Designing a minibinder against a Eubacterium SufE family protein

A lone tyrosine stands out in the site considered here, on a SufE family protein from Eubacterium. The rest is a largely helical surface of leucines, a phenylalanine and a methionine, mixed with acidic side chains. The binder is a helical protein of 92 residues. Nothing here has been assayed: every structure and every effect on binding is a model's prediction.

Target sequence: MDTIAEKQTELIELYNGLDDSIMQYEFLLQLAGEVPVPEAAEKSEDTKIHNCQTDSWFIMKQAEGRFYLNVDSDALLIRGVLSIFAYLLDGRTLDEILDTPIDFMEKTTVREQLSISRFSVLSELPDMIYQFCKNQKNHK

Starting binder sequence: NIIDELEDLLDKFEKKYPASFIVRILIKALERRLRKVEAIISENGDEDDFEELIETIFETLEELMNGDPDNKTIKKMLMKMLKALRKFRKKR

The predicted pose of the binder on its target:
């Protein structure tokens, strides 16, 4: 099974390899279409991504030392970007996540698809994930 | 038509290699791009380069299905197909 680092490197190569912003946009829309929709009860103020003008949710859970992630957004493009986090991290151990830089936002041209404020908000998600994972290890 | 036959082949391909999330997305992106390019060619008239490309894609997929390619090879070939279809864009 591929590591988070291997899956991320592969995704960066594939995304940048399209080298056409229209195809990259279509790729993100397809990725968004593959994400299961969370239940309405899970989309609350506690799971909402704050400072995002488009309602978006990042639902993090821990069970038995493993991280689980569901995502949603009223904007398909944002849901596509959020789905990359789920693709890389859902079901991974807390330790692997904490040991792996999550840097696809910096290493792809996905910035070109996003407004400055959207990119800024989504670029902070790796730190939010690391804090969640650290908290789960220390609290339990 | 040949696009319908190609989509049927892509469906068979996806069933043979169902474990890869990225492969499924690439196949869907390829199917969407093929229909988009078909519409462009239909509006602009026949184009021999498009038909040649479609035949090449068809033959490549058949060769992949007859072999036992790893996931990295499959992803690279699907990416090459998507890039090749980029040549057929709407004119400004």

At the outset, the binder's second helix lays Phe21, Ile22 and Ile25 across the target's Leu14, Phe27, Leu31 and Tyr87. Its fourth helix runs past the target's Glu10, Leu18, Asp20 and Met23. Each step mutates the current lead, initially this starting design, and is compared with it.

The first step changes Asp68 to Tyr, in a binder loop with no lasting target contact. Predicted affinity falls, and the lead stands. The variant has no reliable pose, and the contacts offer no explanation.

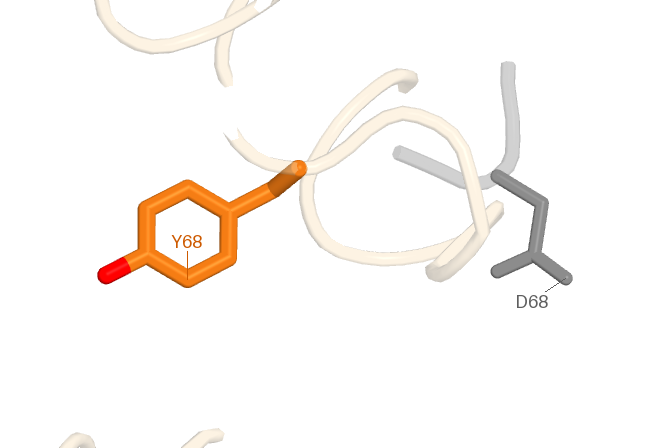
Asp68 to Tyr on the earlier pose, with no target residue near enough to draw; close-ups show old side chains gray, new ones orange and target residues blue. Each close-up shows one of several predicted models, with close polar atoms joined by dashes; the text counts only contacts that most of the models share.

Next come Lys75 to Pro and Arg89 to His together. Lys75 lies against the target's Glu10 in a salt bridge, while Arg89 has no regular partner. Predicted affinity holds steady, so neither is kept. Pro75 only grazes Glu10, and His89 stays free. New salt bridges from binder Arg24 and Arg33 to target Glu34 and Glu26, respectively, may offset the lost one.

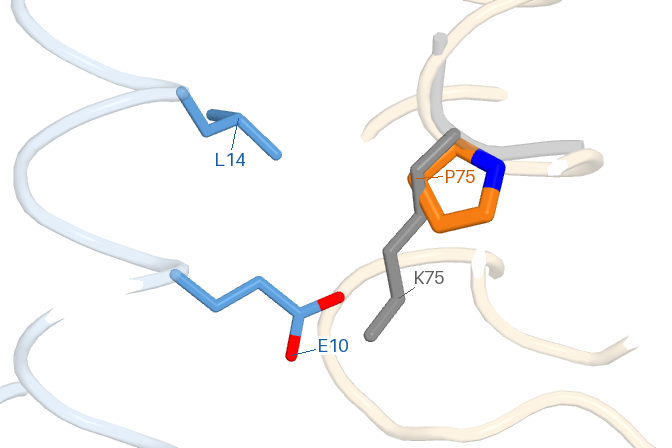
Lys75 to Pro, beside target Glu10 and Leu14.

Lys76 to Tyr alters a fourth-helix residue that makes no sustained contact with the target. Predicted affinity is essentially unchanged, and the lead stays. The tyrosine finds no partner either, and small gains elsewhere, including salt bridges to target Glu26 and Glu34, bring no net benefit.

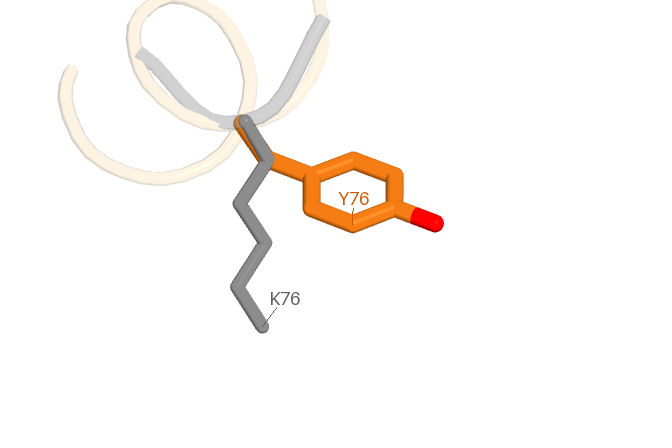
Lys76 to Tyr, with the old binder laid onto the new pose and no target residue in range.

Lys83 to Ile replaces a side chain that just brushes the target's Gly17. Predicted affinity decreases, and the mutation is dropped. No dependable pose emerges, and so light a contact does little to explain the loss.

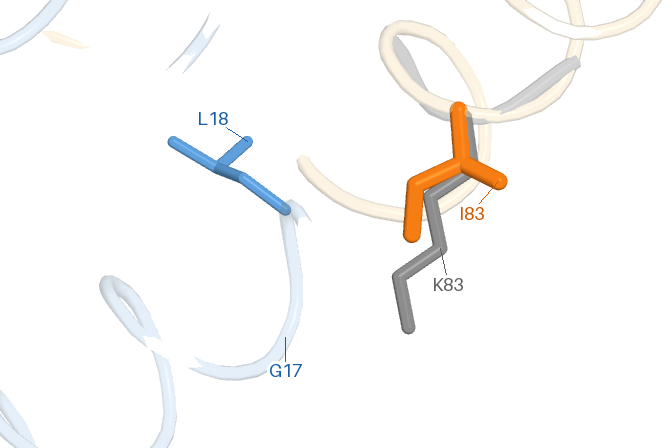
Lys83 to Ile on the earlier pose, near target Gly17 and Leu18.

The following step pairs Phe21 to Ile with Arg89 to Lys. Phe21 rests on the target's Leu31, Glu34 and Tyr87, whereas Arg89 has no steady contact. Predicted affinity stays about level, and the lead is retained. Another hydrophobic residue may be able to stand in for the ring, but the pose is too uncertain to show how.

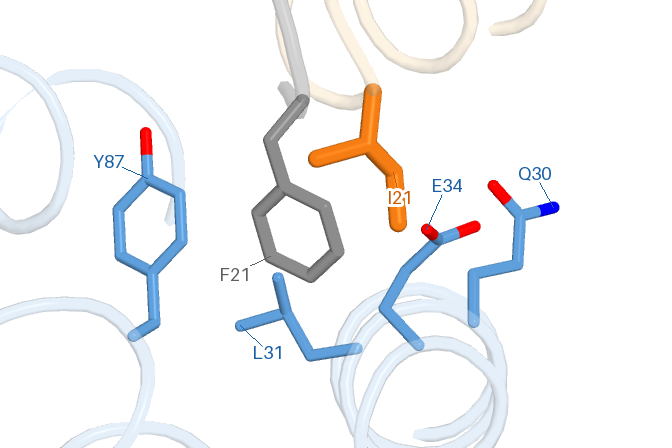
Phe21 to Ile, among target Gln30, Leu31, Glu34 and Tyr87.

Phe21 to Gln is then combined with Ile22 to Thr. Alongside Phe21's contacts, Ile22 sits against the target's Leu14 and Tyr87. The pair lowers predicted affinity and is discarded. There is no trustworthy pose. Polar side chains probably cover this oily patch poorly, though the loss cannot be assigned to either one.

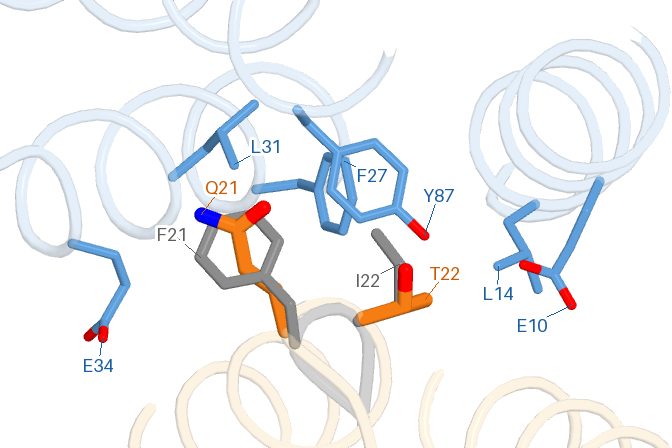
Phe21 to Gln and Ile22 to Thr on the earlier pose, with target Glu10, Leu14, Phe27, Leu31, Glu34 and Tyr87.

Ala29 to Arg enlarges a second-helix residue that scarcely reaches the target's Gln30. Predicted affinity falls, leaving the lead in place. The variant cannot be placed with confidence; arginine may be too long or too polar for this spot.

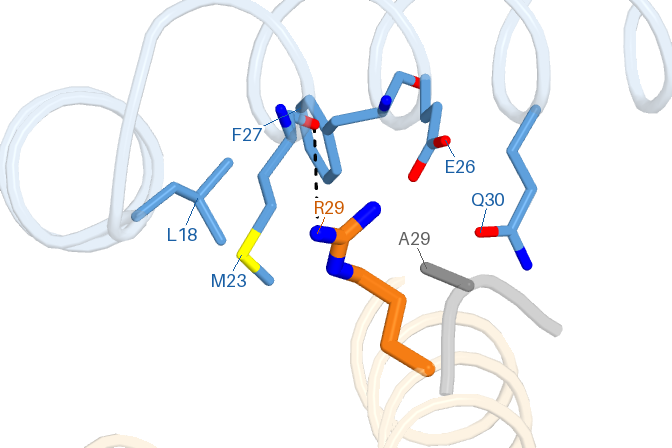
Ala29 to Arg, facing target Leu18, Met23, Glu26, Phe27 and Gln30.

Another step joins Ile22 to Leu with Thr60 to Ala. Ile22 contacts the target's Leu14 and Tyr87, and Thr60, in the third helix, has no persistent partner. Predicted affinity rises, and the double mutant becomes the current lead. Leu22 meets target Leu11 and Tyr87, while Ala60 remains out of contact. Binder Arg24 gains a salt bridge to target Glu34, and binder Arg86 a hydrogen bond to the backbone of target Leu18. Leucine's different branching may fit better, but neither mutation is tested alone.

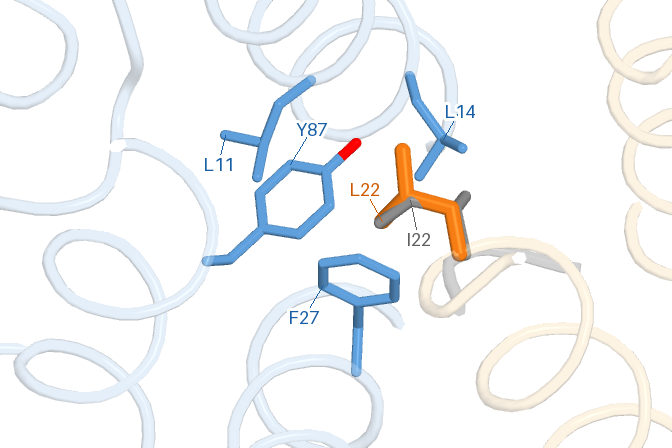
Ile22 to Leu, with target Leu11, Leu14, Phe27 and Tyr87.

Thr56 to Asn changes another third-helix residue with no stable target contact. Predicted affinity decreases, so threonine stays. The pose is unreliable and the contacts give no reason, although asparagine is generally a poor helix former.

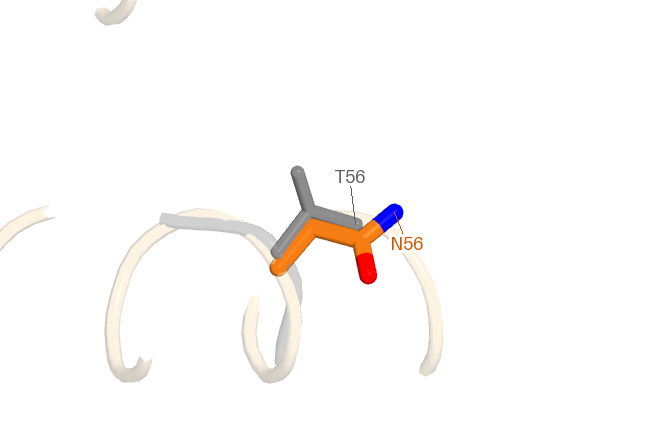
Thr56 to Asn on the earlier pose, with no target residue close enough to draw.

Lys75 to Ile removes the lysine that leans on the target's Glu10 and pairs with its charge. Predicted affinity falls sharply, and the variant is set aside. It yields no credible pose. The missing salt bridge is unlikely to be the whole story, since the proline variant tolerated its loss; a bulky hydrophobic group beside the acid may add a cost.

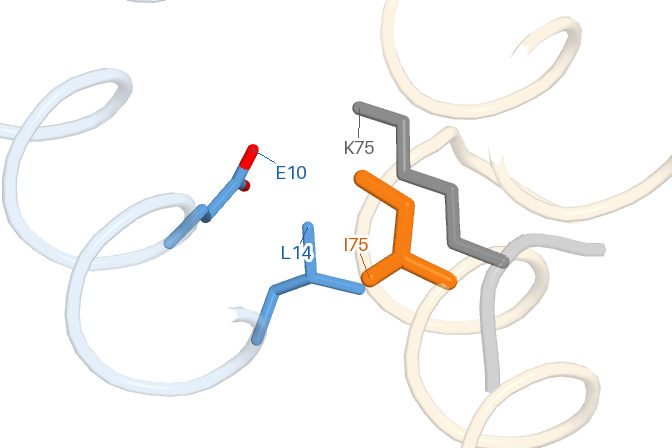
Lys75 to Ile, near target Glu10 and Leu14.

Arg32 to Val shortens a second-helix side chain that only skims the target's Gln30. Predicted affinity increases, making this the current lead. Val32 settles against target Glu26, and binder Lys28 against target Gln30, although binder Arg86 loses its bond to the target's Leu18 backbone. A compact side chain may let the helix sit more snugly.

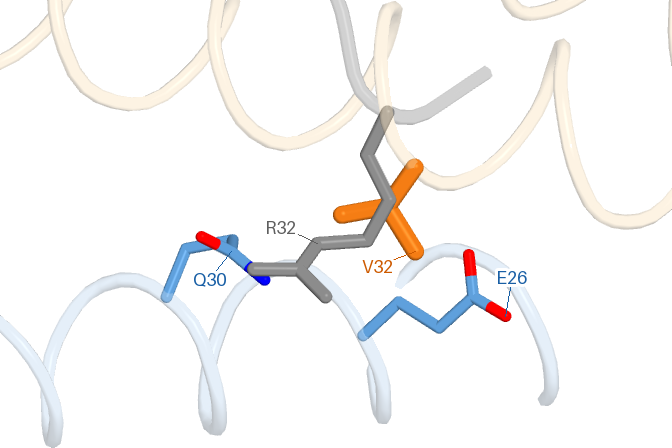
Arg32 to Val, beside target Glu26 and Gln30.

Lys75 to Leu again replaces the salt-bridge partner of the target's Glu10. Predicted affinity falls, and lysine is retained. Leu75 does make contact with target Glu10 and Leu14, but binder Arg86 loses a hydrogen bond it now makes to the backbone of target Asp19. The added hydrophobic contact apparently fails to repay the lost polar ones.

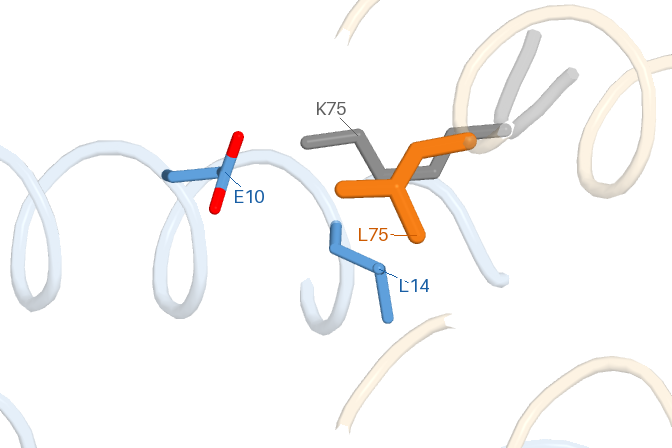
Lys75 to Leu, with target Glu10 and Leu14.

Arg86 to Asp reverses the charge of a residue that bonds to the target's Asp19 backbone and lies against its Asp20 and Met23. A large decrease in predicted affinity follows, and the lead is unchanged. Asp86 still touches Met23 but brings a negative charge close to Asp20, and binder Leu82 loses contact with Met23. Repulsion from this acidic loop and the missing hydrogen bond are the likely causes.

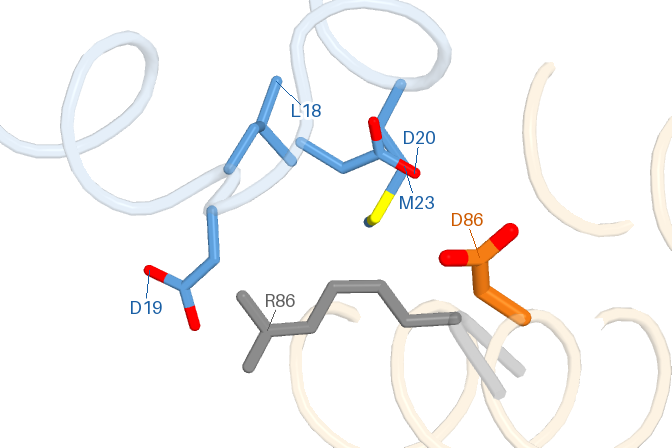
Arg86 to Asp, by target Leu18, Asp19, Asp20 and Met23.

Leu26 to Gln alters a second-helix residue nestled against the target's Leu14 and Phe27. Predicted affinity falls steeply, so leucine stays. No convincing pose is found. An amide between these nonpolar groups would probably give up water without gaining hydrogen bonds in return.

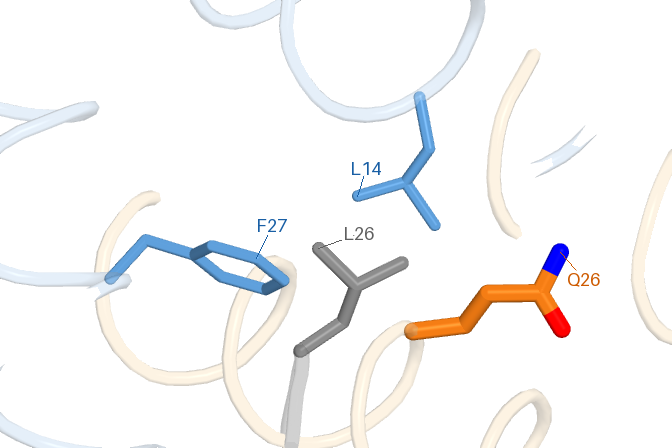
Leu26 to Gln, against target Leu14 and Phe27.

Ala29 to Val modifies the alanine that, in the current lead, lightly touches the target's Glu26 and Gln30. Predicted affinity rises markedly, and the variant takes over as lead. Val29 fits against target Glu26, Phe27 and Gln30, even as binder Met79 loses contact with target Leu14 and binder Lys83 loses a hydrogen bond to the target's Gly17 backbone. Taken with the arginine result, this suggests a small hollow suited to a modest hydrophobic group.

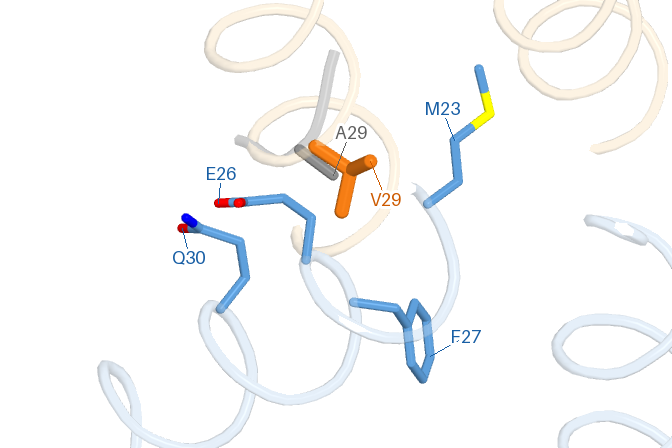
Ala29 to Val, among target Met23, Glu26, Phe27 and Gln30.

Phe21 to Asp puts an acid in place of the ring covering the target's Leu31, Glu34 and Tyr87. Predicted affinity decreases, and the ring is kept. Asp21 still touches Tyr87 and forms a salt bridge with target Lys7, while binder Lys75 gains contact with target Leu14. These gains seem not to make up for uncovering Leu31, consistent with the earlier isoleucine variant faring better than the glutamine one.

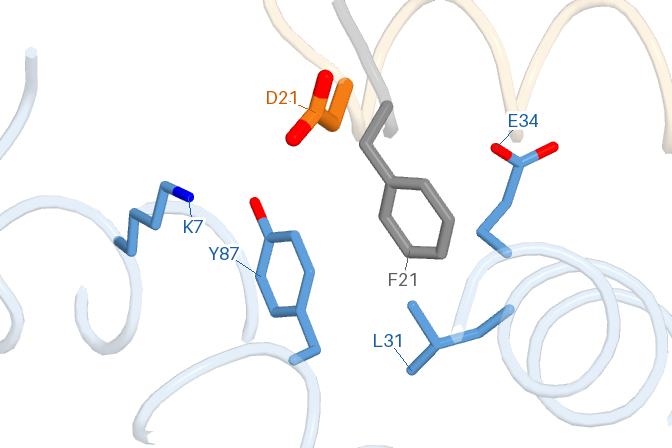
Phe21 to Asp, with target Lys7, Leu31, Glu34 and Tyr87.

Glu63 to Lys, in the third helix, is tried together with Asp68 to Tyr. Neither original residue has a steady target contact. Predicted affinity falls a long way, and both are rejected. No reliable pose exists, and the contacts do not account for the loss. Tyr68 was unfavorable alone, but on a different lead, so the blame cannot be divided.

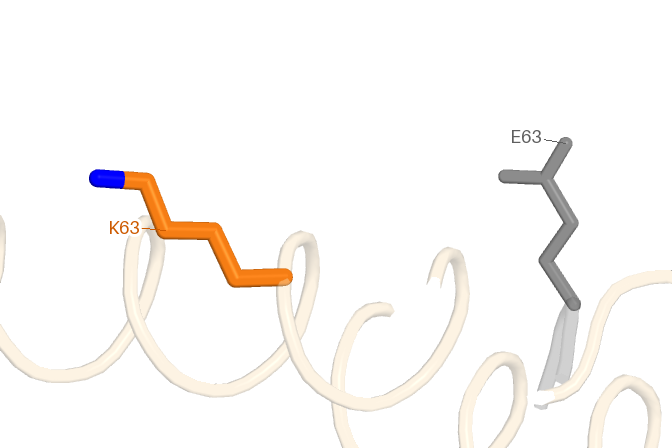
Glu63 to Lys on the earlier pose, with no target residue within range.

The best design overall carries Ile22 to Leu, Ala29 to Val, Arg32 to Val and Thr60 to Ala. Its predicted affinity is far above that of the start, and its interface is modelled with confidence.

Final binder sequence: NIIDELEDLLDKFEKKYPASFLVRILIKVLEVRLRKVEAIISENGDEDDFEELIETIFEALEELMNGDPDNKTIKKMLMKMLKALRKFRKKR

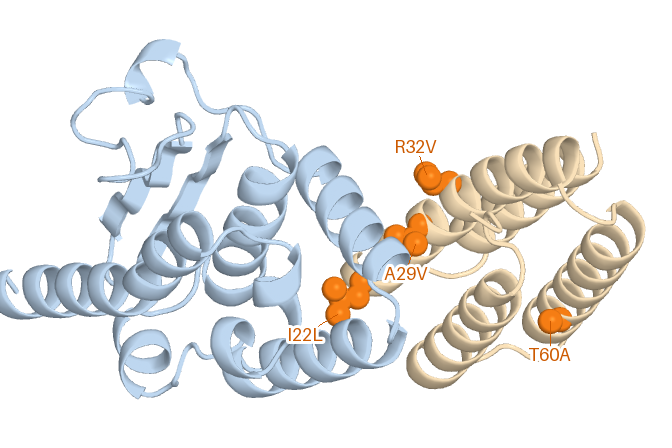
The final complex, with the target pale blue, the binder pale orange and the side chains that differ from the start as orange spheres.

For this target, the predictions favor a hydrophobic stripe along the binder's second helix. Phe21, Leu22, Ile25 and Leu26 together cover the target's Leu11, Leu14, Phe27, Leu31 and Tyr87. Compact valines at binder positions 29 and 32 extend the stripe over target Glu26, with Val29 also reaching Phe27 and Gln30. From the fourth helix, Met79 and Leu82 cover target Leu18 and Met23, respectively.

Around that stripe, the modelled interface sets positive side chains against the target's acids: binder Arg24 and Lys28 at Glu34, Lys75 at Glu10, and Arg86 and Arg89 at the loop bearing Asp19 and Asp20. Of these, the steps best support keeping Arg86 and, less consistently, Lys75. The predictions argue against polar residues at binder positions 21 and 26, arginine at 29, isoleucine or leucine at 75, and an acid at 86. They also favor leaving binder Thr56, Asp68 and Lys83 alone, since even residues with little or no target contact can lower predicted affinity when mutated.